Substitutions in a minibinder against a peptidylprolyl isomerase

The target is a peptidylprolyl isomerase from Alphaproteobacteria.

Target sequence: MPIFVNKTEISDDDVFKEMQFHPAPNREAARDEAAKALLVRELLRQEAIEKGFLEEDATEEAFDAGIMKLIQAEVTAPEATPDVCRHYYDQNIERFSAGEGAKMPLPFGEVEARIRDYLHTRSIRHGIQSYILDLAGRAKIAGFDLAAAL

Starting binder sequence: MEFFKNSKDALFYIFFKFARDRYNMMGLWKEFLLSQLKIYEEKYGVEVDENLSDEELEKKVLEVQKKYRGGGRFFLILLLYFVFYFP

Modelled complex:
Amino acid sequence: MPIFVNKTEISDDDVFKEMQFHPAPNREAARDEAAKALLVRELLRQEAIEKGFLEEDATEEAFDAGIMKLIQAEVTAPEATPDVCRHYYDQNIERFSAGEGAKMPLPFGEVEARIRDYLHTRSIRHGIQSYILDLAGRAKIAGFDLAAAL
Amino acid sequence: MEFFKNSKDALFYIFFKFARDRYNMMGLWKEFLLSQLKIYEEKYGVEVDENLSDEELEKKVLEVQKKYRGGGRFFLILLLYFVFYFP
């Protein structure tokens, strides 16, 4: 059964061909990952075209750049402040042990940059995930339940 | 947005790390790397030695991704694993 994203069809043959790029423990898992990939790709492609970051006839090489521009324009992920980083450190002190048997955690100053990077990466992930869910909620999707798969 | 003002290389690295962690858990990291390199072999004639170590294959993938400015499925797949990975 083909997948539709608005008026665009993603055929079963398209999914089958995509599976080779999604190694998985079994064929059903590979098919599911391939279908998700093509569906998300089409959501992002259509929005990038609408926002002017990608031409309708863009090559696959241009896709990555267009999607990057779209994400950079639409997703907000502010860096964690020193206070937020310190709060995370205090609440997760066990994660900063020097190793097995260490009696004292690594000082905050030694790990602050790692905490900042971790929290910022997490914020980016949540921002991109929320953005893709918003796109999916506004699109007419048939033949696949993306919300259940996310 | 400060993170996204940097190059696509920085975001790509974050995505790469998440994909590597997930595929290593499944024991499929080498298969994934080879699947990506096959795209570049077919499109651009890149030579691929399947007997390379995982580390050597990683370096090769990063080289071709940068040289050909993407050009494959790699960015999309990395993005998916970054978004859907459950820490």
């Amino acid at each position: 059964m083909p997948i539709f994203v608005n008026k665009t069809e993603i055929s079963d043959d398209d999914v089958f061909k995509e599976m080779q790029f999604h190694p998985a423990p079994n064929r059903e898992a590979a098919r599911d990952e391939a279908a998700k990939a093509l569906l998300v790709r089409e959501l992002l492609r259509q929005e990038a075209i609408e926002k002017g970051f990608l031409e309708e006839d863009a090559t696959e090489e241009a896709f990555d750049a267009g999607i990057m521009k779209l994400i950079q324009a639409e997703v907000t992920a502010p860096e964690a402040t020193p206070d937020v980083c310190r709060h995370y450190y205090d609440q997760n002190i066990e994660r900063f042990s020097a190793g097995e048997g260490a009696k004292m955690p690594l000082p905050f100053g030694e790990v602050e940059a790692r905490i900042r990077d971790y929290l910022h990466t997490r914020s980016i992930r949540h921002g991109i995930q929320s953005y893709i869910l918003d796109l999916a909620g506004r699109a007419k999707i048939a033949g696949f339940d993306l919300a259940a798969a996310l | 947005m400060e993170f996204f003002k940097n190059s696509k290389d920085a975001l790509f690295y974050i995505f790469f790390k998440f994909a590597r962690d997930r595929y290593n858990m499944m024991g499929l990291w080498k298969e994934f790397l080879l699947s990506q390199l096959k795209i570049y072999e077919e499109k651009y004639g890149v030579e691929v030695d399947e007997n390379l170590s995982d580390e050597e294959l990683e370096k090769k993938v990063l080289e071709v991704q940068k040289k050909y400015r993407g050009g494959g499925r790699f960015f999309l797949i990395l993005l998916l694993y970054f978004v859907f990975y459950f820490p």

Every structure described here, and every rise, fall or lack of change in binding, is a computed estimate rather than a measurement.

It would seem that p.Phe16Asn + p.Met25Asn + p.Leu28Ser leaves predicted affinity for the target far lower. The variant cannot be placed on the target with confidence. Of these binder residues, only Leu28 has consistent contacts in the parent sequence, resting on target Pro23 and Ala24. Replacing hydrophobic side chains with polar ones may disturb the binder's own fold, but no single substitution can be blamed.

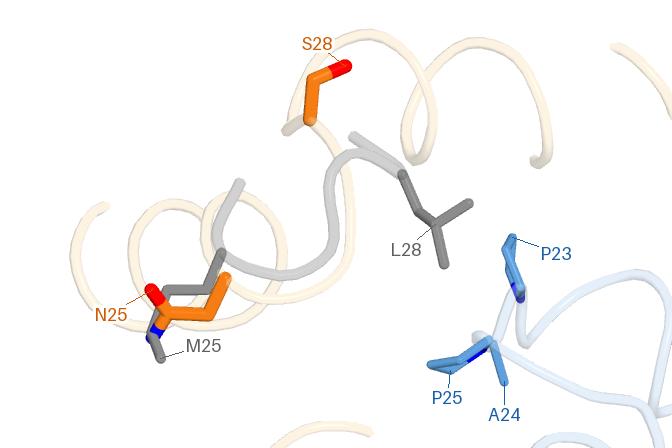
Binder p.Leu28Ser and p.Met25Asn, laid onto the parent's pose near target Pro23, Ala24 and Pro25, with old side chains gray, new ones orange and target residues blue. Only one of the repeated predictions is pictured each time, with dashes for its possible hydrogen bonds; the description keeps to bonds found in a majority of the models.

Here's what p.Phe4Tyr does to this binder: it keeps predicted affinity about the same. Binder Phe4 lies against target Gln72 and Ile124, whereas the tyrosine finds no lasting partner. That contact appears dispensable, and the starting sequence remains the parent sequence.

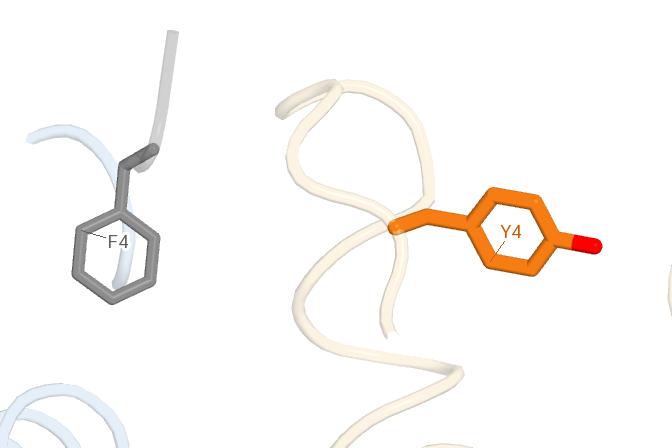
Binder p.Phe4Tyr, with the old binder laid onto the new pose and no target residue near enough to draw.

With p.Leu28Asn, the modelled hold of the binder on the target is essentially unchanged. The asparagine gives up the leucine's contacts with target Pro23 and Ala24, and binder Glu31 and Phe32 also leave Pro23. This patch seems to contribute little, so losing Leu28 is unlikely by itself to explain the first variant. The substitution is not kept.

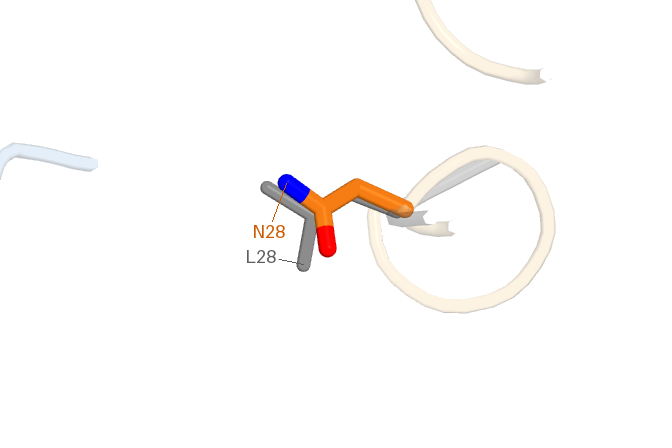
Binder p.Leu28Asn, with the old binder laid onto the new pose and no target residue in drawing range.

With p.Tyr23Asp in place, predicted binding is weaker than for the parent sequence. Binder Tyr23 rests on target Pro23, while the aspartate forms a salt bridge with target Arg95 in a shifted pose. The new charge pair apparently does not repay the rearrangement, and Tyr23 stays.

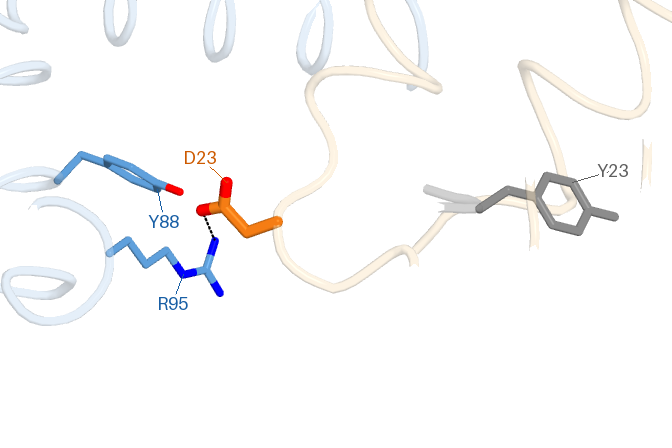
Binder p.Tyr23Asp near target Tyr88 and Arg95, with the old binder laid onto the new pose.

Adding p.Phe84Tyr to the binder should make binding little different. Either ring lies against target Leu150, and the added hydroxyl gains no hydrogen bond to the target. The preserved aromatic contact probably explains the tolerance. The parent sequence keeps Phe84.

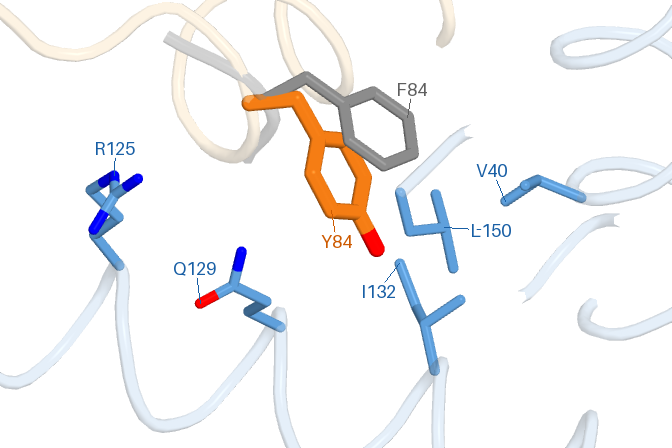
Binder p.Phe84Tyr among target Val40, Arg125, Gln129, Ile132 and Leu150.

It would seem that p.Ile14Lys leaves predicted affinity higher. Ile14, in the binder's first helix, only grazes target Thr121. The lysine forms a salt bridge with target Asp117, hydrogen-bonds to Thr121 and lies along Thr121 and Ile124. A long hydrocarbon stem with a charged tip plausibly suits this border between nonpolar and acidic surface. This variant becomes the parent sequence.

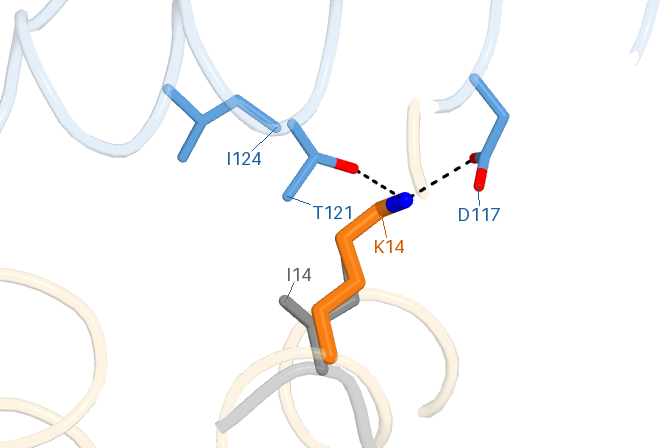
Binder p.Ile14Lys beside target Asp117, Thr121 and Ile124.

Here's what p.Phe82Asn does to this binder: it sharply lowers predicted affinity. Phe82, in the binder's fourth helix, covers target Thr121, Ile124 and Arg125, with a backbone hydrogen bond to Arg125. The small, polar asparagine merely brushes Arg125, the pose moves, and binder Lys14 loses its salt bridge and hydrogen bond. The ring appears to anchor this side of the interface, and it is retained.

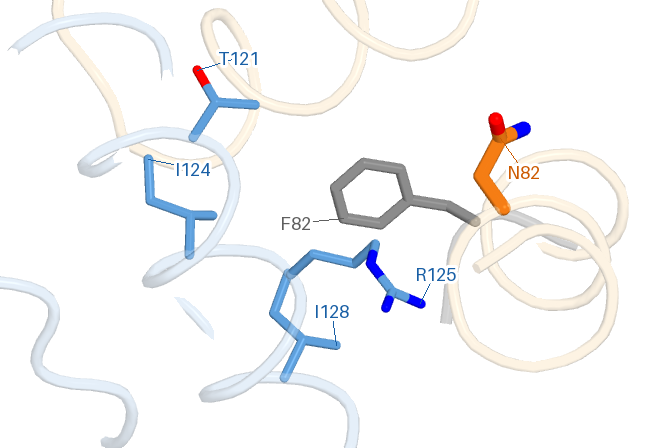
Binder p.Phe82Asn facing target Thr121, Ile124, Arg125 and Ile128.

With p.Glu2Tyr + p.Lys14Tyr + p.Phe75Thr, the modelled hold on the target stays about level. Binder Tyr2 makes only a glancing contact, and Tyr14 forfeits the lysine's polar bonds. Binder Thr75 still meets target Met68 but loses Asp64 and Ile67. Elsewhere, binder Gln36 gains a hydrogen bond to the backbone of target Phe21, and binder Phe84 and Phe86 reach target Ala149 and Tyr118, respectively. Gains may be offsetting losses, so no substitution is shown to be neutral alone. None is carried forward.

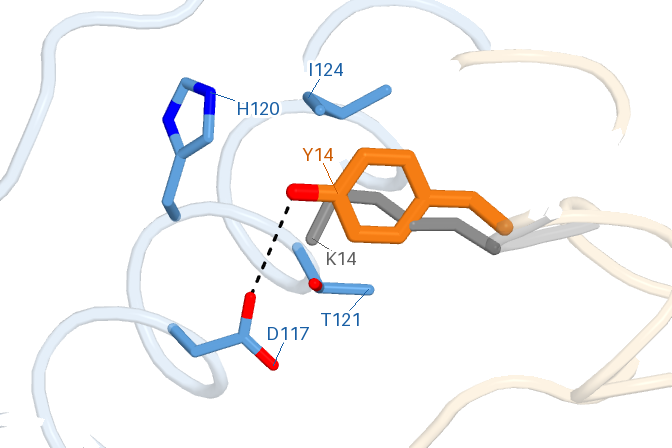
Binder p.Lys14Tyr near target Asp117, His120, Thr121 and Ile124.

With p.Gly72Ala in place, predicted binding is about the same as for the parent sequence. The glycine, in a binder loop, has no regular partner, while the alanine reaches target Phe63. The added methyl contact seems too small to matter, and Gly72 stays.

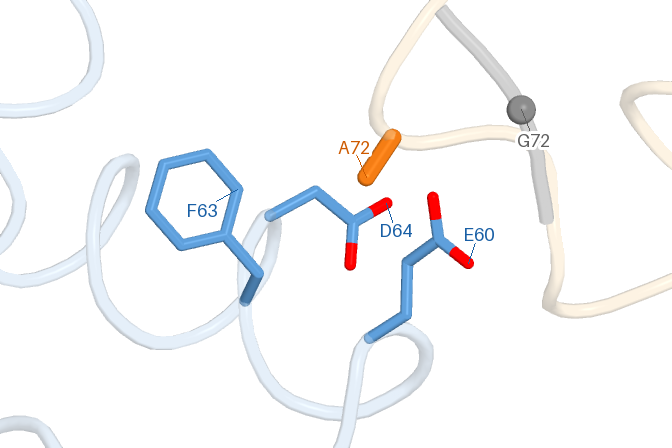
Binder p.Gly72Ala near target Glu60, Phe63 and Asp64, with the old binder laid onto the new pose.

Adding p.Leu79Glu + p.Phe82Leu + p.Phe84Val to the binder should make binding much weaker. In the parent sequence, binder Leu79 sits against target Ile71 and Ile128, Phe82 covers its patch around target Ile124, and Phe84 meets target Gln129 and Leu150. The variant adopts a different pose, with Glu79 hydrogen-bonded to target His22 and the other substituted residues disengaged. Introducing charge into a hydrophobic face while shrinking its rings probably undoes the fit, though the effects cannot be separated. The variant is dropped.

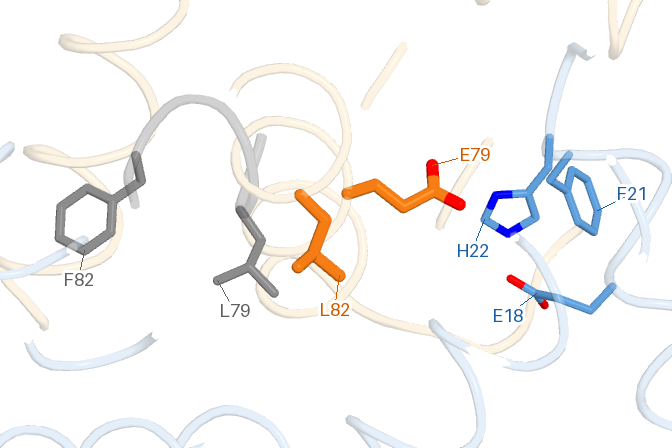
Binder p.Phe82Leu and p.Leu79Glu, with target Glu18, Phe21 and His22 and the old binder laid onto the new pose.

It would seem that p.Val83Trp leaves predicted affinity greatly reduced. Binder Val83 nestles against target Ile128 and Gln129, with backbone hydrogen bonds to Arg125 and Gln129. With tryptophan, no reliable binding arrangement emerges. The indole is probably too bulky for this space, and the valine is kept.

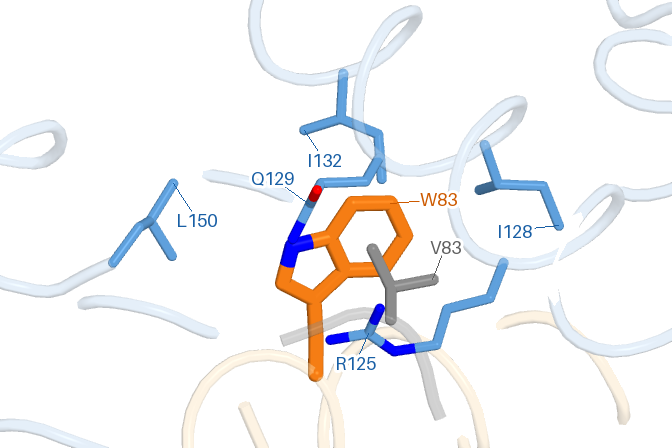
Binder p.Val83Trp, laid onto the parent's pose among target Arg125, Ile128, Gln129, Ile132 and Leu150.

Here's what p.Phe75Leu does to this binder: it raises predicted affinity. Phe75, in the binder's fourth helix, contacts target Asp64, Ile67 and Met68, and the leucine keeps Asp64 and Met68. The contacts alone do not explain the gain, although a smaller hydrophobic side chain may settle more easily against this target helix. Leu75 joins Lys14 in the parent sequence.

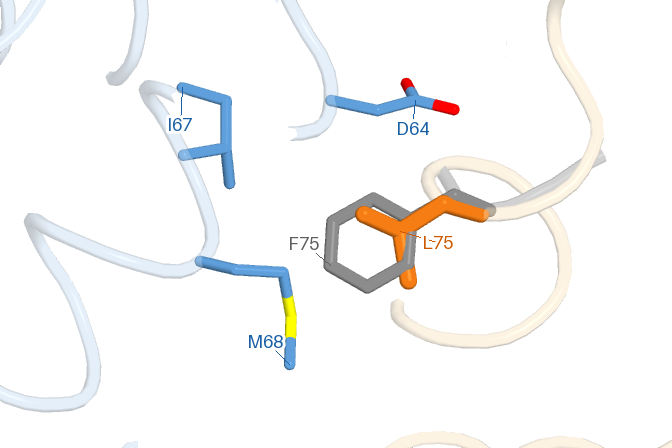
Binder p.Phe75Leu against target Asp64, Ile67 and Met68.

With p.Ile77Val, the modelled hold on the target loosens. Binder Ile77 spans target Phe21 and His22, but the valine, one carbon shorter, reaches only His22. Binder Ser35 also loses Phe21. Covering that aromatic ring seems to matter, and Ile77 stays.

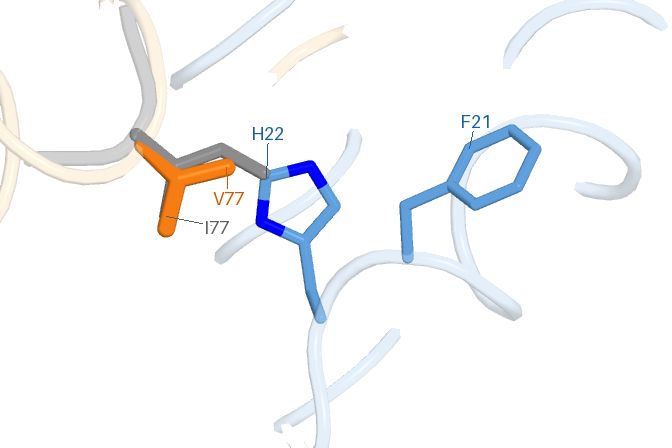
Binder p.Ile77Val beside target Phe21 and His22.

With p.Leu28Tyr + p.Arg69Pro + p.Leu80Thr in place, predicted binding is weaker than for the parent sequence. Binder Tyr28 extends the leucine's coverage to target Pro25, and position 69 remains marginal to the interface. Binder Thr80 keeps target Ala37 while exchanging Val40 for Lys36. Elsewhere, binder Arg73 loses its salt bridge to target Glu60, and binder Tyr85 its hydrogen bond to target Lys36. Those losses, or a proline constraining the binder's loop, could be responsible. The set is discarded.

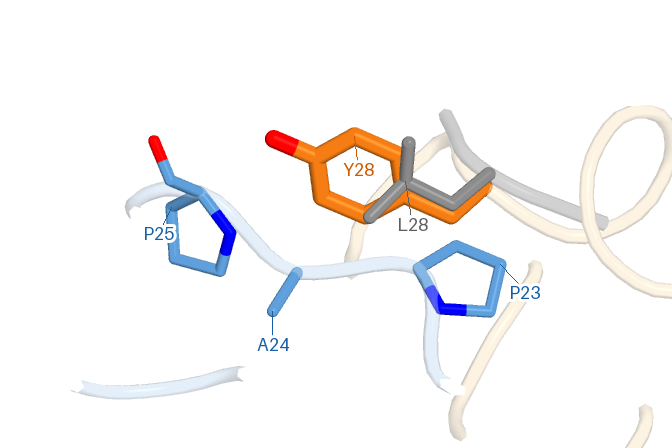
Binder p.Leu28Tyr over target Pro23, Ala24 and Pro25.

Adding p.Gln65Tyr + p.Arg73Pro + p.Leu80Thr to the binder should make binding tighter. Gln65, in the binder's third helix, hardly reaches target Asp64, whereas the tyrosine leans on it and forms a hydrogen bond. Binder Pro73 keeps the contact with target Phe21 but surrenders the arginine's salt bridges to Glu18 and Glu60. It may stiffen the loop, and it removes a positive charge that lies close to target Arg41 in the starting design. Binder Thr80 again meets target Lys36 and Ala37. Since it appears in both this variant and the weaker one before, it does not decide the outcome alone. The substitutions share the credit and enter the parent sequence together.

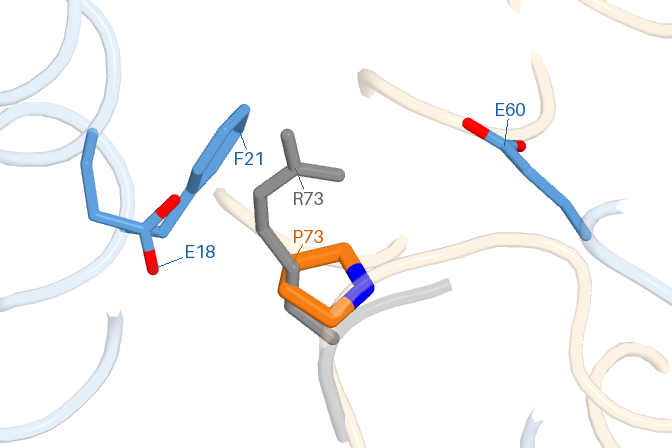
Binder p.Arg73Pro near target Glu18, Phe21 and Glu60.

It would seem that p.Phe15His leaves predicted affinity far lower. Binder Phe15 bridges target Met68 and Ile128, but the histidine engages neither. Neighboring Lys14 also loses its hydrogen bond to target Thr121 and its contact with Ile124. A smaller, more polar ring appears poorly suited to this hydrophobic patch, so Phe15 stays.

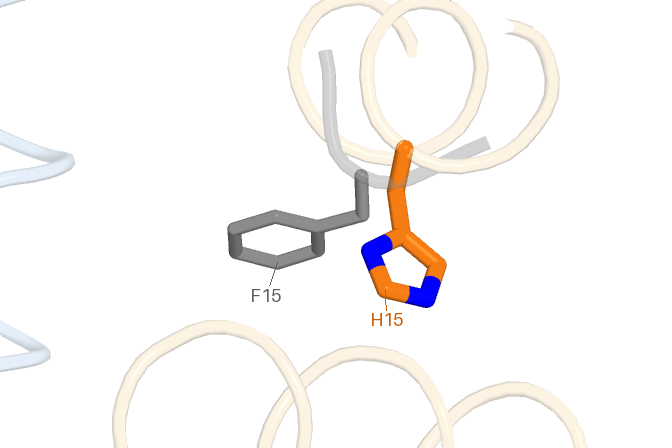
Binder p.Phe15His, with the old binder laid onto the new pose and no target residue close enough to show.

The best design overall carries p.Ile14Lys + p.Gln65Tyr + p.Arg73Pro + p.Phe75Leu + p.Leu80Thr. It is predicted to bind far better than the starting binder, with a confidently modelled interface.

Final binder sequence: MEFFKNSKDALFYKFFKFARDRYNMMGLWKEFLLSQLKIYEEKYGVEVDENLSDEELEKKVLEVYKKYRGGGPFLLILLTYFVFYFP

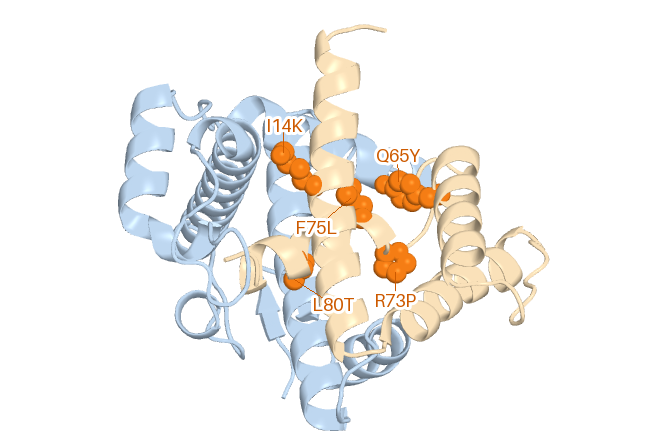
The whole final complex, with the target pale blue, the binder pale orange and the side chains that differ from the start as orange spheres.

The predictions favor a hydrophobic core with side chains sized to fit. On the binder, that means phenylalanine at 15 across target Met68 and Ile128, phenylalanine at 82 over target Thr121, Ile124 and Arg125, and a compact valine at 83. They prefer leucine to phenylalanine at 75 and isoleucine to valine at 77, where the extra carbon reaches target Phe21. Binder Leu79 and an aromatic ring at 84 complete this face, though their individual importance is less certain.

Around that core, the predictions favor binder Lys14 paired with target Asp117, and Tyr65, Pro73 and Thr80 as a set. Binder positions 4, 28 and 72 tolerate the single substitutions tried, without benefit. The changes to avoid are small polar residues in place of binder Phe15 or Phe82, a bulky residue at 83, aspartate at 23, and making binder positions 16, 25 and 28 polar all at once.